# Designing a minibinder against a DUF4258 protein

The target was a bacterial DUF4258 domain-containing protein.

Target sequence: MFQRRISMEDIRRVLETGEVIEEYPDDTPYPSRLILGWNGTKPLHVVIADNNEDKETIIITAYEPNQNEWESGFKRRKLE

Starting binder: QETVDTMQDTIEINGKKYLVVVNRWPFMPPGVVSVEVKDSRGKIIIAAILDKNKNLGAAGFPPSKDMFPKLSDSEKEKLKELALQALKEFQ

Predicted starting complex, target first:
């Protein structure tokens, strides 16, 4: 049965070819970034942390952004 | 081949229940897990990491940036406890 979920292949593609749309350099324990990518017409957001000391990339979360919170194109948050 | 280990539980914040999802994604270094807190609609309100030193820190994207500092010490300890439990079970 097909389910609408984010595959690891989707996440890898986002990390390799996606666009960084927000950065959080002061995050602890590591700085993090929000990356936008696409599976066809489906937008995907992946948040990663960078452990620069050990050269490790850490996936924090991945989700399909909500139109209630994001403008068209899913790069800009709607005003609250 | 590439699977995510996941543990789910709940946390009570200010009298409301939220879903806690602890994940070990492929590519993550040993001893590290991610923690998501979701409201009843599935919206992520906190995203955090338990690091190798057993310290819990939250991502700064706006929902998490606003919510994580408002958690009580006991609420933060509960999240850390769940993350540590999941890390054990993922072994």
């Amino acid at each position: 049965m097909f389910q609408r979920r984010i595959s690891m292949e989707d996440i890898r593609r986002v990390l390799e070819t996606g666009e960084v749309i927000e950065e959080y350099p002061d995050d602890t324990p590591y700085p993090s970034r929000l990356i936008l990518g696409w599976n066809g017409t489906k937008p995907l957001h992946v948040v990663i942390a960078d452990n620069n000391e050990d050269k490790e990339t850490i996936i924090i979360t991945a989700y399909e952004p909500n139109q209630n919170e994001w403008e068209s194109g899913f790069k800009r948050r709607k005003l609250e | 081949q590439e699977t995510v280990d996941t543990m789910q539980d709940t946390i009570e914040i200010n009298g409301k229940k939220y879903l806690v999802v602890v994940n070990r994604w492929p590519f993550m270094p040993p001893g590290v897990v991610s923690v998501e807190v979701k409201d009843s609609r599935g919206k992520i309100i906190i995203a955090a990491i338990l690091d190798k030193n057993k310290n819990l820190g939250a991502a700064g994207f706006p929902p998490s940036k606003d919510m994580f500092p408002k958690l009580s010490d006991s609420e933060k300890e509960k999240l850390k406890e769940l993350a540590l439990q999941a890390l054990k079970e993922f072994q």

Every structure and outcome here is a model's prediction of the interface, not a laboratory measurement.

## The binder loop and strands facing target M8 to T61

The first design combined F27Y, E36Q and I49T. In the binder, loop residue F27 had packed against target M8 and I59, while on the strands E36 hydrogen-bonded to target T61 and I49 lay against target I58 and I60. With these replacements, the binder was predicted to hold the target far less firmly. No reliable pose emerged, so the cause was unclear, though T49 offered less hydrophobic surface.

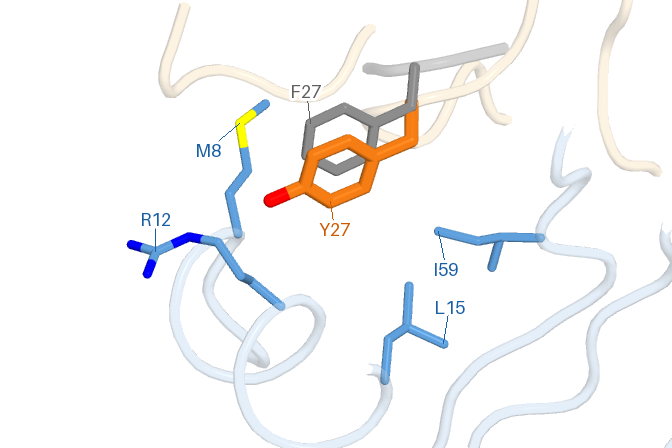
F27Y near target M8, R12 and I59, with the old side chain gray, the new one orange and target residues blue. Only one of the repeated predictions is pictured each time, with dashes for its possible hydrogen bonds; the text counts only contacts that most of the models share.

Next came E36A and A47Y, at the T61 hydrogen bond and at a strand alanine that grazed target I60 and T61. Of the two, the incumbent (the best design so far, here the start) was by far the better predicted binder. The variant could not be placed confidently. Alanine cannot make the side-chain hydrogen bond, and tyrosine may have been too bulky.

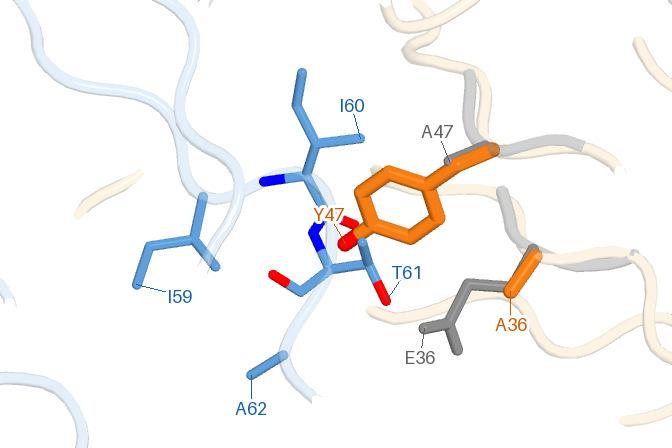
A47Y and E36A, overlaid on the earlier pose, near target I60 and T61.

F27D and M28N changed the phenylalanine on target M8 and I59 and a loop methionine that only brushed target I58 and I59. Introduced together, they greatly improved predicted binding and were carried forward. D27 stayed against M8 and formed a salt bridge with target R12. N28 packed on I58 and I59 and hydrogen-bonded to the I59 backbone. The patch looked hydrophobic, but its nearby charge and available backbone probably rewarded polar partners.

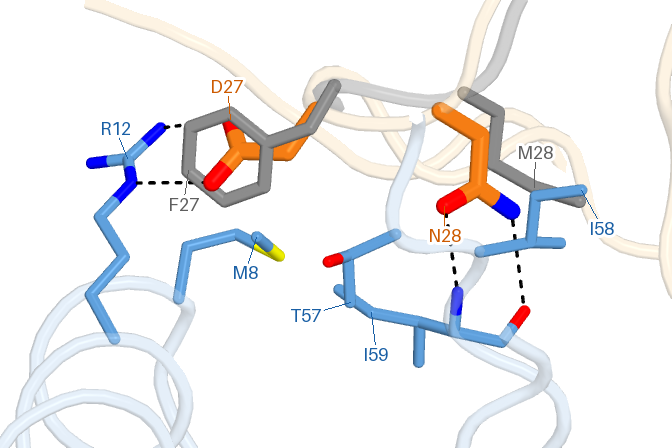
F27D and M28N beside target M8, R12, I58 and I59.

W25H and A48Y replaced a loop tryptophan covering target M8, I11 and I59 and a strand alanine at the fringe of target I60. The predicted outcome was a loss of binding. H25 kept only I59, and Y48 still hardly reached I60. Binder A58 gained a backbone hydrogen bond to target T28, which apparently did not make up for the lost hydrophobic cover.

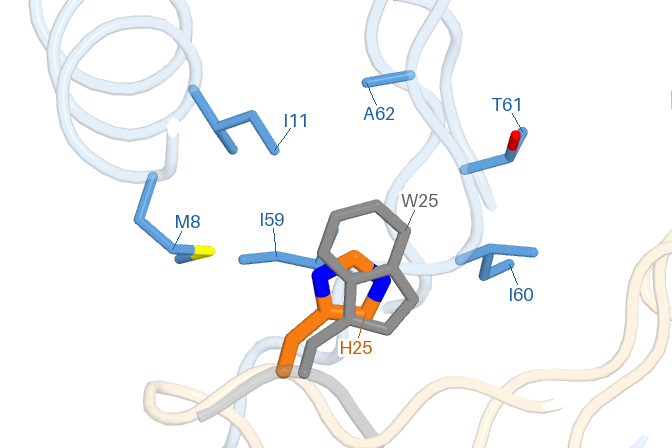
W25H beside target M8, I11 and I59.

## The target's I59 backbone and the charges around it

N28L and K52F removed the side chain bonded to the target's I59 backbone and a loop lysine paired with target D54 and E56. When they were modeled, the complex was greatly destabilized, with no dependable pose. Neither hydrophobic side chain could reproduce those polar interactions, and either loss might have been responsible.

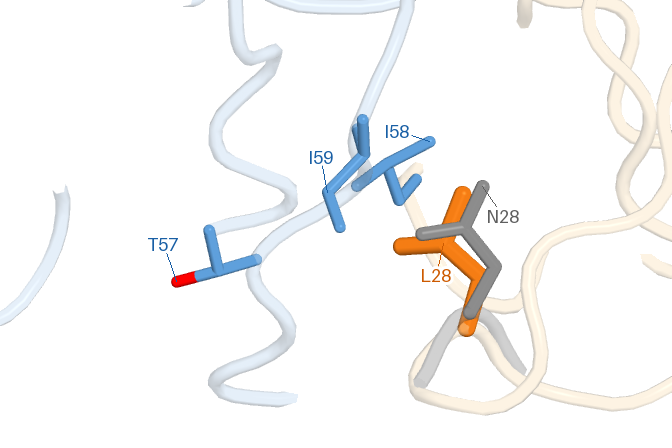
N28L, overlaid on the earlier pose, near target I58 and I59.

N28H came with A59Q, at a loop alanine in light contact with target D27, S32, V47 and I60. Following these replacements, the binder was expected to bind more weakly. H28 kept the backbone hydrogen bond but stopped packing on I59, while Q59 hydrogen-bonded to target D27 and S32. Binder D27 left target M8, and binder I49 left target Y30 and I58, so the new bonds may have come at the expense of overall fit.

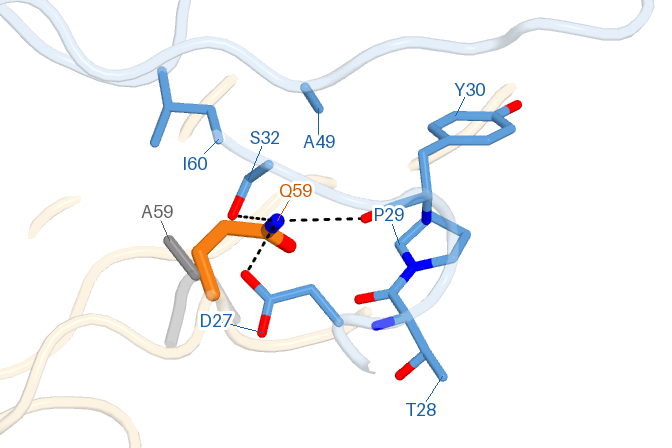
A59Q among target D27, Y30, S32 and I60.

W25D and N28D put carboxylates in place of the ring on target M8, I11 and I59 and the amide at the I59 backbone. With both, the modeled binder held the target much less firmly, and its position was uncertain. Aspartate suits a hydrophobic patch poorly and, unlike asparagine, normally cannot donate a side-chain hydrogen bond.

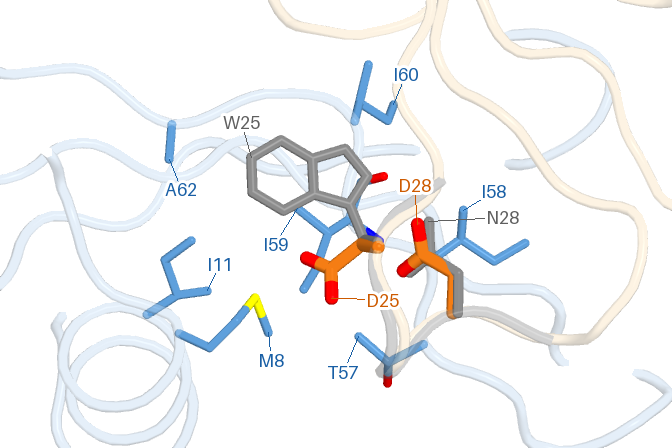
W25D and N28D, overlaid on the earlier pose, near target M8, I11 and I59.

The next design carried E2P, A47E, A48E and K52R. Near the binder's N terminus, E2 had paired with target R12; both alanines had skimmed target I60, and K52 had paired with target D54 and E56. Of the two designs, the prediction strongly preferred the incumbent. No trustworthy pose was found. Losing the R12 partner and placing acids beside I60 were both plausible causes.

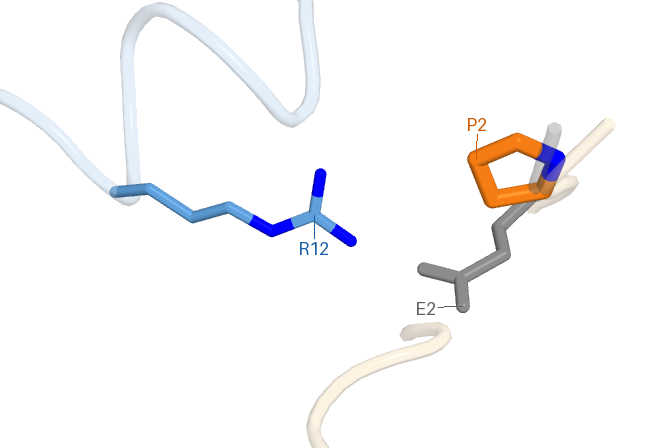
E2P, overlaid on the earlier pose, near target R12.

D27E lengthened the binder's acid at target M8 and R12, and I49T shrank a side chain resting on target P29, Y30, I58 and I60. Introduced together, they impaired predicted binding. E27 kept its salt bridge and added packing on R12 and I59, but binder E2 lost its own bridge to R12. T49 retained only faint contact with I58 and I60. Both losses probably outweighed the gains, including new packing on target Y24 and E69.

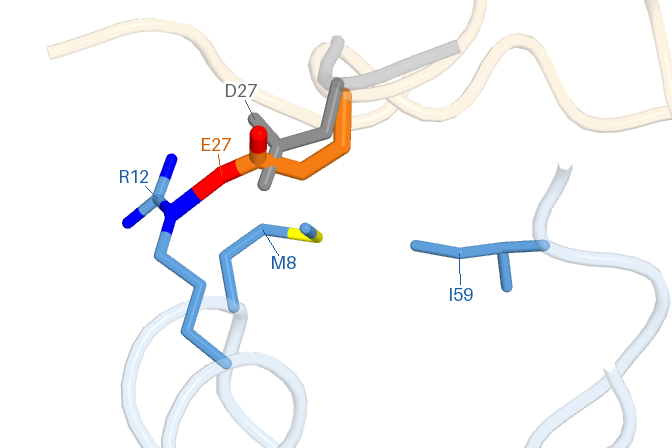
D27E beside target M8, R12 and I59.

N28Q and K52R were conservative replacements at the I59 backbone bond and the D54 and E56 salt bridges. The computed outcome was a loss of binding. Those polar interactions survived, and binder W25 also bonded to the I59 backbone. However, Q28 no longer packed on I59 and binder D27 lost target M8, suggesting that the longer amide shifted the loop, although R52 could not be excluded.

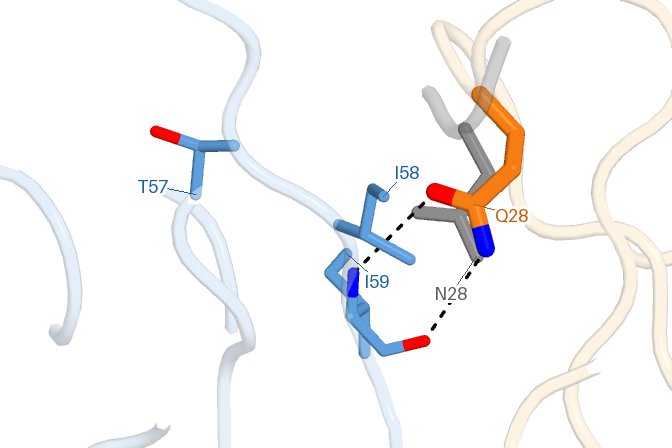
N28Q beside target T57, I58 and I59.

## The target's Y24 to Y30 stretch and the interface rim

E2Q, A47G, D51E and A58R altered the binder's R12 salt bridge, the alanine near target I60 and T61, a strand aspartate against target P29 and Y30, and an alanine just reaching target D27 and T28. When they were modeled, the complex was severely destabilized. Without a credible pose, the contacts offered no explanation, though glutamine lacked the charge to pair with R12.

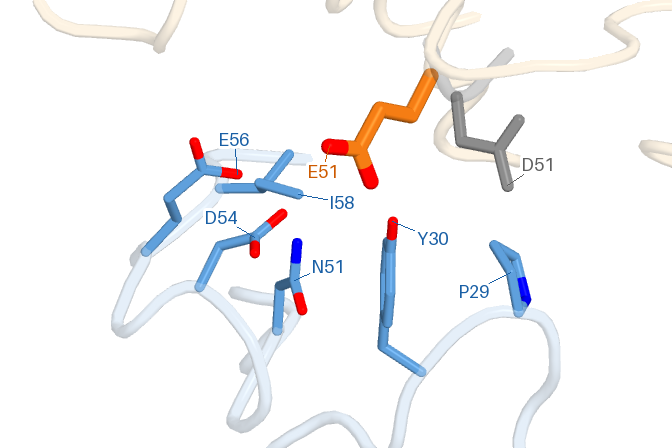
D51E, overlaid on the earlier pose, near target P29, Y30 and E56.

K43L and D51N replaced a loop lysine paired with target E69 and the aspartate on target P29 and Y30. Following them, the binder was predicted to bind about as strongly as before, and the incumbent stayed. L43 scarcely met E69, while N51 kept its packing and added a hydrogen bond to Y30. Either both changes mattered little or they canceled out.

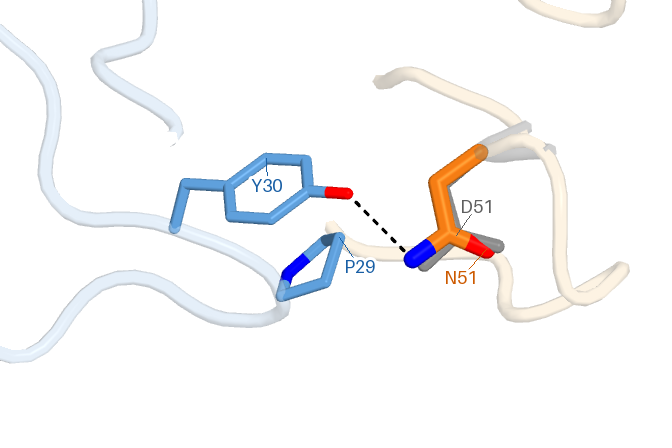
D51N beside target P29 and Y30.

W25Y, N28A and P29H remodeled the binder loop on target M8, I11, E56, I58 and I59, while F61H changed a loop residue on target Y24. With all four, the binder was predicted to hold the target far less firmly. Y25 lost I11, A28 lost the I59 backbone bond, and binder D27 lost both M8 and R12. H29 took over the backbone bond, and H61 added target L34, V47 and Y63, but these gains seemingly could not offset the disrupted loop.

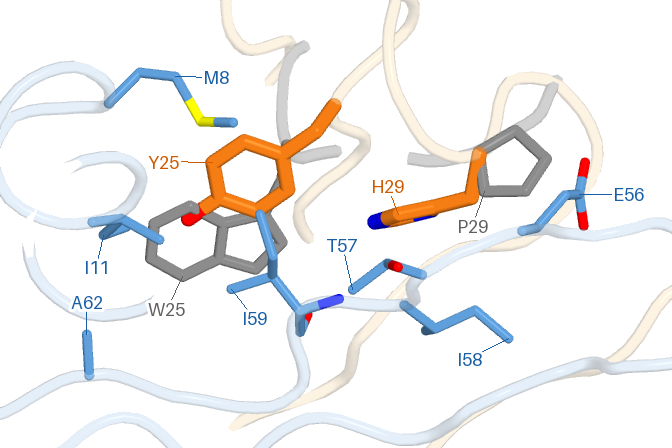
W25Y and P29H near target M8, I11, I58 and I59.

E36R, A59F and F61S changed the binder's T61 partner, the alanine near target D27 and I60, and the ring on target Y24. Of the two designs, the incumbent was much the better computed binder. R36 still bonded to T61, F59 spread over target D27 to Y30, S32, A49 and I60, and S61 traded Y24 for a hydrogen bond to target R77. Binder S34 lost its packing and backbone bond at target I60, so the bulkier residues may have pried the center apart.

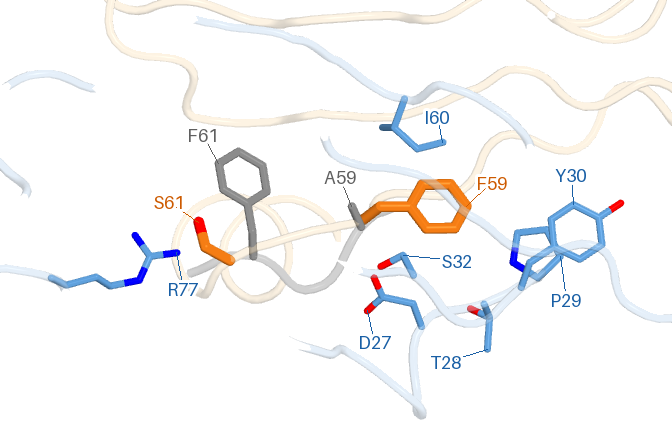
A59F and F61S near target D27, Y30, I60 and R77.

E2I, V4F, E36P and G60A replaced the binder's contacts with target R12, M8, T61 and D27, respectively, the last a backbone hydrogen bond. Introduced together, they sharply impaired predicted binding. I2 exchanged the salt bridge for packing on M8, F4 left M8, and P36 lost the T61 bond. A60 kept its bond and reached target Y24. The missing polar contacts, and a proline within a strand, were the likelier causes.

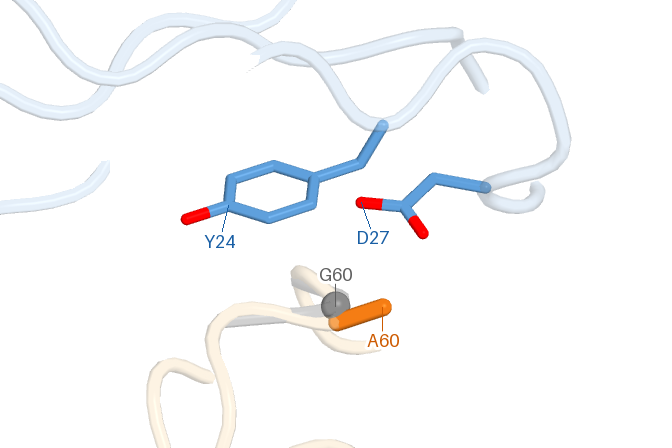
G60A beside target Y24 and D27.

## The target's isoleucines and the surfaces flanking them

W25F, I49L and F61P changed the binder's packing at three sites: target M8, I11 and I59; target P29, Y30, I58 and I60; and target Y24. The predicted outcome was a gain in binding, and all three were kept. F25 traded M8 for I60 while holding I11 and I59, L49 kept all but I60, and P61 added target V47. Binder G60 gained a backbone bond to target S32. Refitting these sites while keeping them nonpolar probably helped, though no replacement was tested alone.

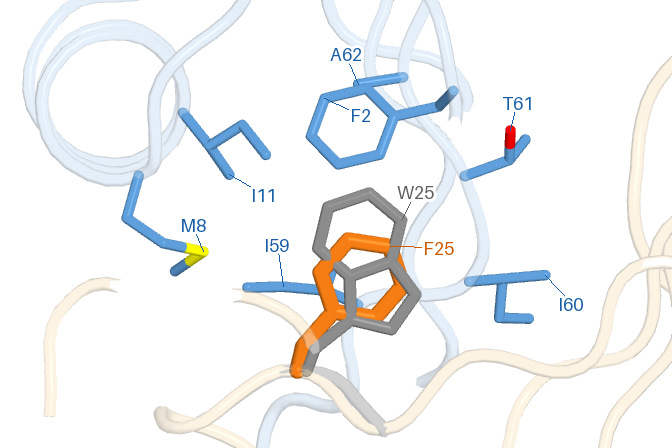
W25F among target M8, I11, I59 and I60.

Next were E2D, D9G, K38L and A59K. Binder E2 had paired with target R12, strand residues D9 and K38 had no steady target contact, and A59 had packed on target I60. When they were modeled, the complex was stabilized, and this became the incumbent. D2 kept the salt bridge, G9 made no lasting contact, and L38 packed on target F2, which binder Q8 now also engaged. K59 lay along target D27, S32, A49 and I60 and hydrogen-bonded to the T28 and Y30 backbone. Despite small losses at target P29 and S32, reaching F2 and anchoring that loop plausibly explained the gain.

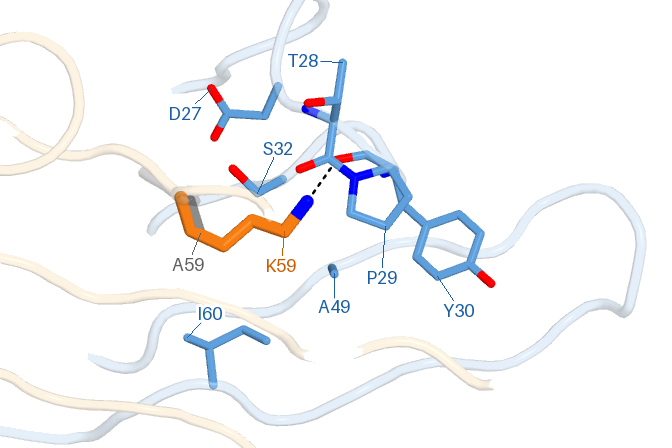
A59K among target D27, T28, Y30, S32 and I60.

N28Q, K59A and G60P altered the binder's amide at target I59, that newly placed lysine, and the glycine bonded to target D27. Following them, the binder was expected to bind far more weakly. Q28 kept the asparagine's contacts, but A59 touched only I60, and P60 packed on target Y24 while losing the D27 bond, as expected for a residue without a backbone NH. Binder K65 also lost its salt bridge to target D27. Releasing this target loop was the probable cost.

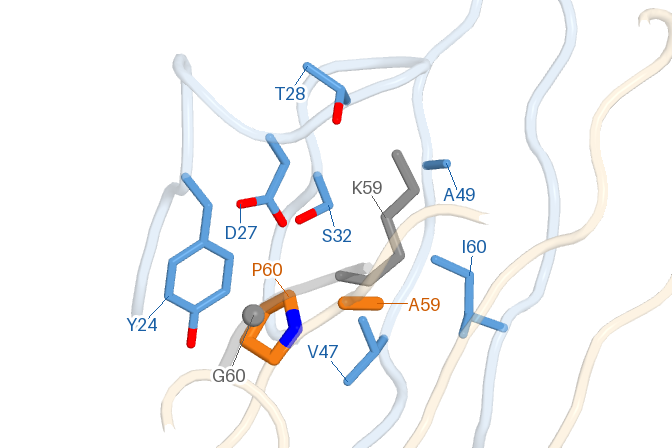
K59A and G60P near target Y24, D27, T28 and I60.

Q8E changed the binder strand residue that packed on target F2 and bonded to its backbone, while S64W and E75Q changed helix residues with no stable target contact. With these, the binder was predicted to hold the target about as firmly, so they were not adopted. E8 kept the F2 contacts and added target M1. W64 packed on target V47, T61 and Y63, but binder P61 lost V47, and Q75 remained out of contact. The contacts did not show why the extra packing brought no gain.

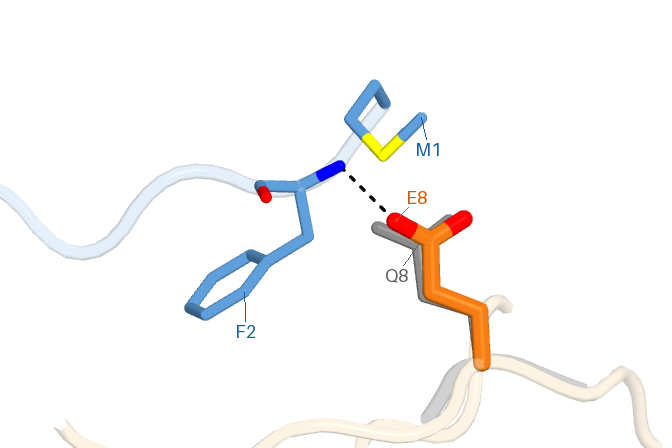
Q8E beside target M1 and F2.

## What this target wants from a binder

The best design carried E2D, D9G, W25F, F27D, M28N, K38L, I49L, A59K and F61P. It had a confidently modeled interface and was predicted to bind far better than the start.

Final binder: QDTVDTMQGTIEINGKKYLVVVNRFPDNPPGVVSVEVLDSRGKIIIAALLDKNKNLGAKGPPPSKDMFPKLSDSEKEKLKELALQALKEFQ

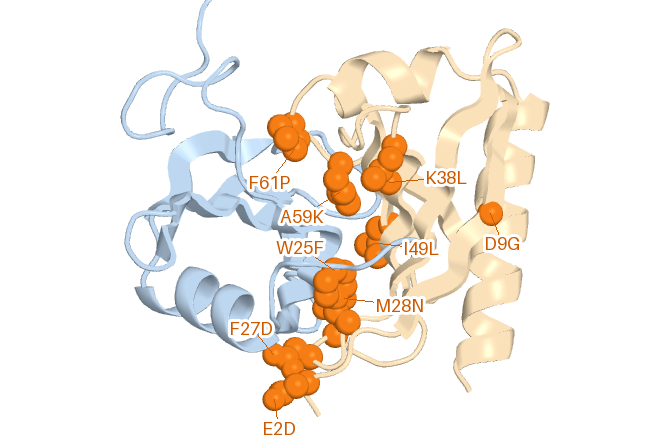
The final complex, with the target pale blue, the binder pale orange and side chains that differ from the start as orange spheres.

The predictions favored nonpolar packing framed by well-placed polar contacts. On the binder, that meant phenylalanine at 25 against target I11, I59 and I60, leucine at 49 against Y30, I58 and I60, leucine at 38 against F2, and proline at 61 against Y24 and V47.

Among polar contacts, they favored binder aspartates at 2 and 27 for target R12, asparagine at 28 for the I59 backbone, S34 for the I60 backbone, E36 for T61 and R4, and K52 for E56. The target loop from D27 to Y30 was best held by binder K59, G60 and K65.

The predictions disfavored designs with histidine or aspartate at binder position 25, threonine at 49, an uncharged residue at 2, proline at 60, or any tested replacement of N28 or E36. Since replacements always came in groups, these remain inferences about individual positions. Extra contacts generally failed to help when the established ones at target R12, I59 or I60 were lost.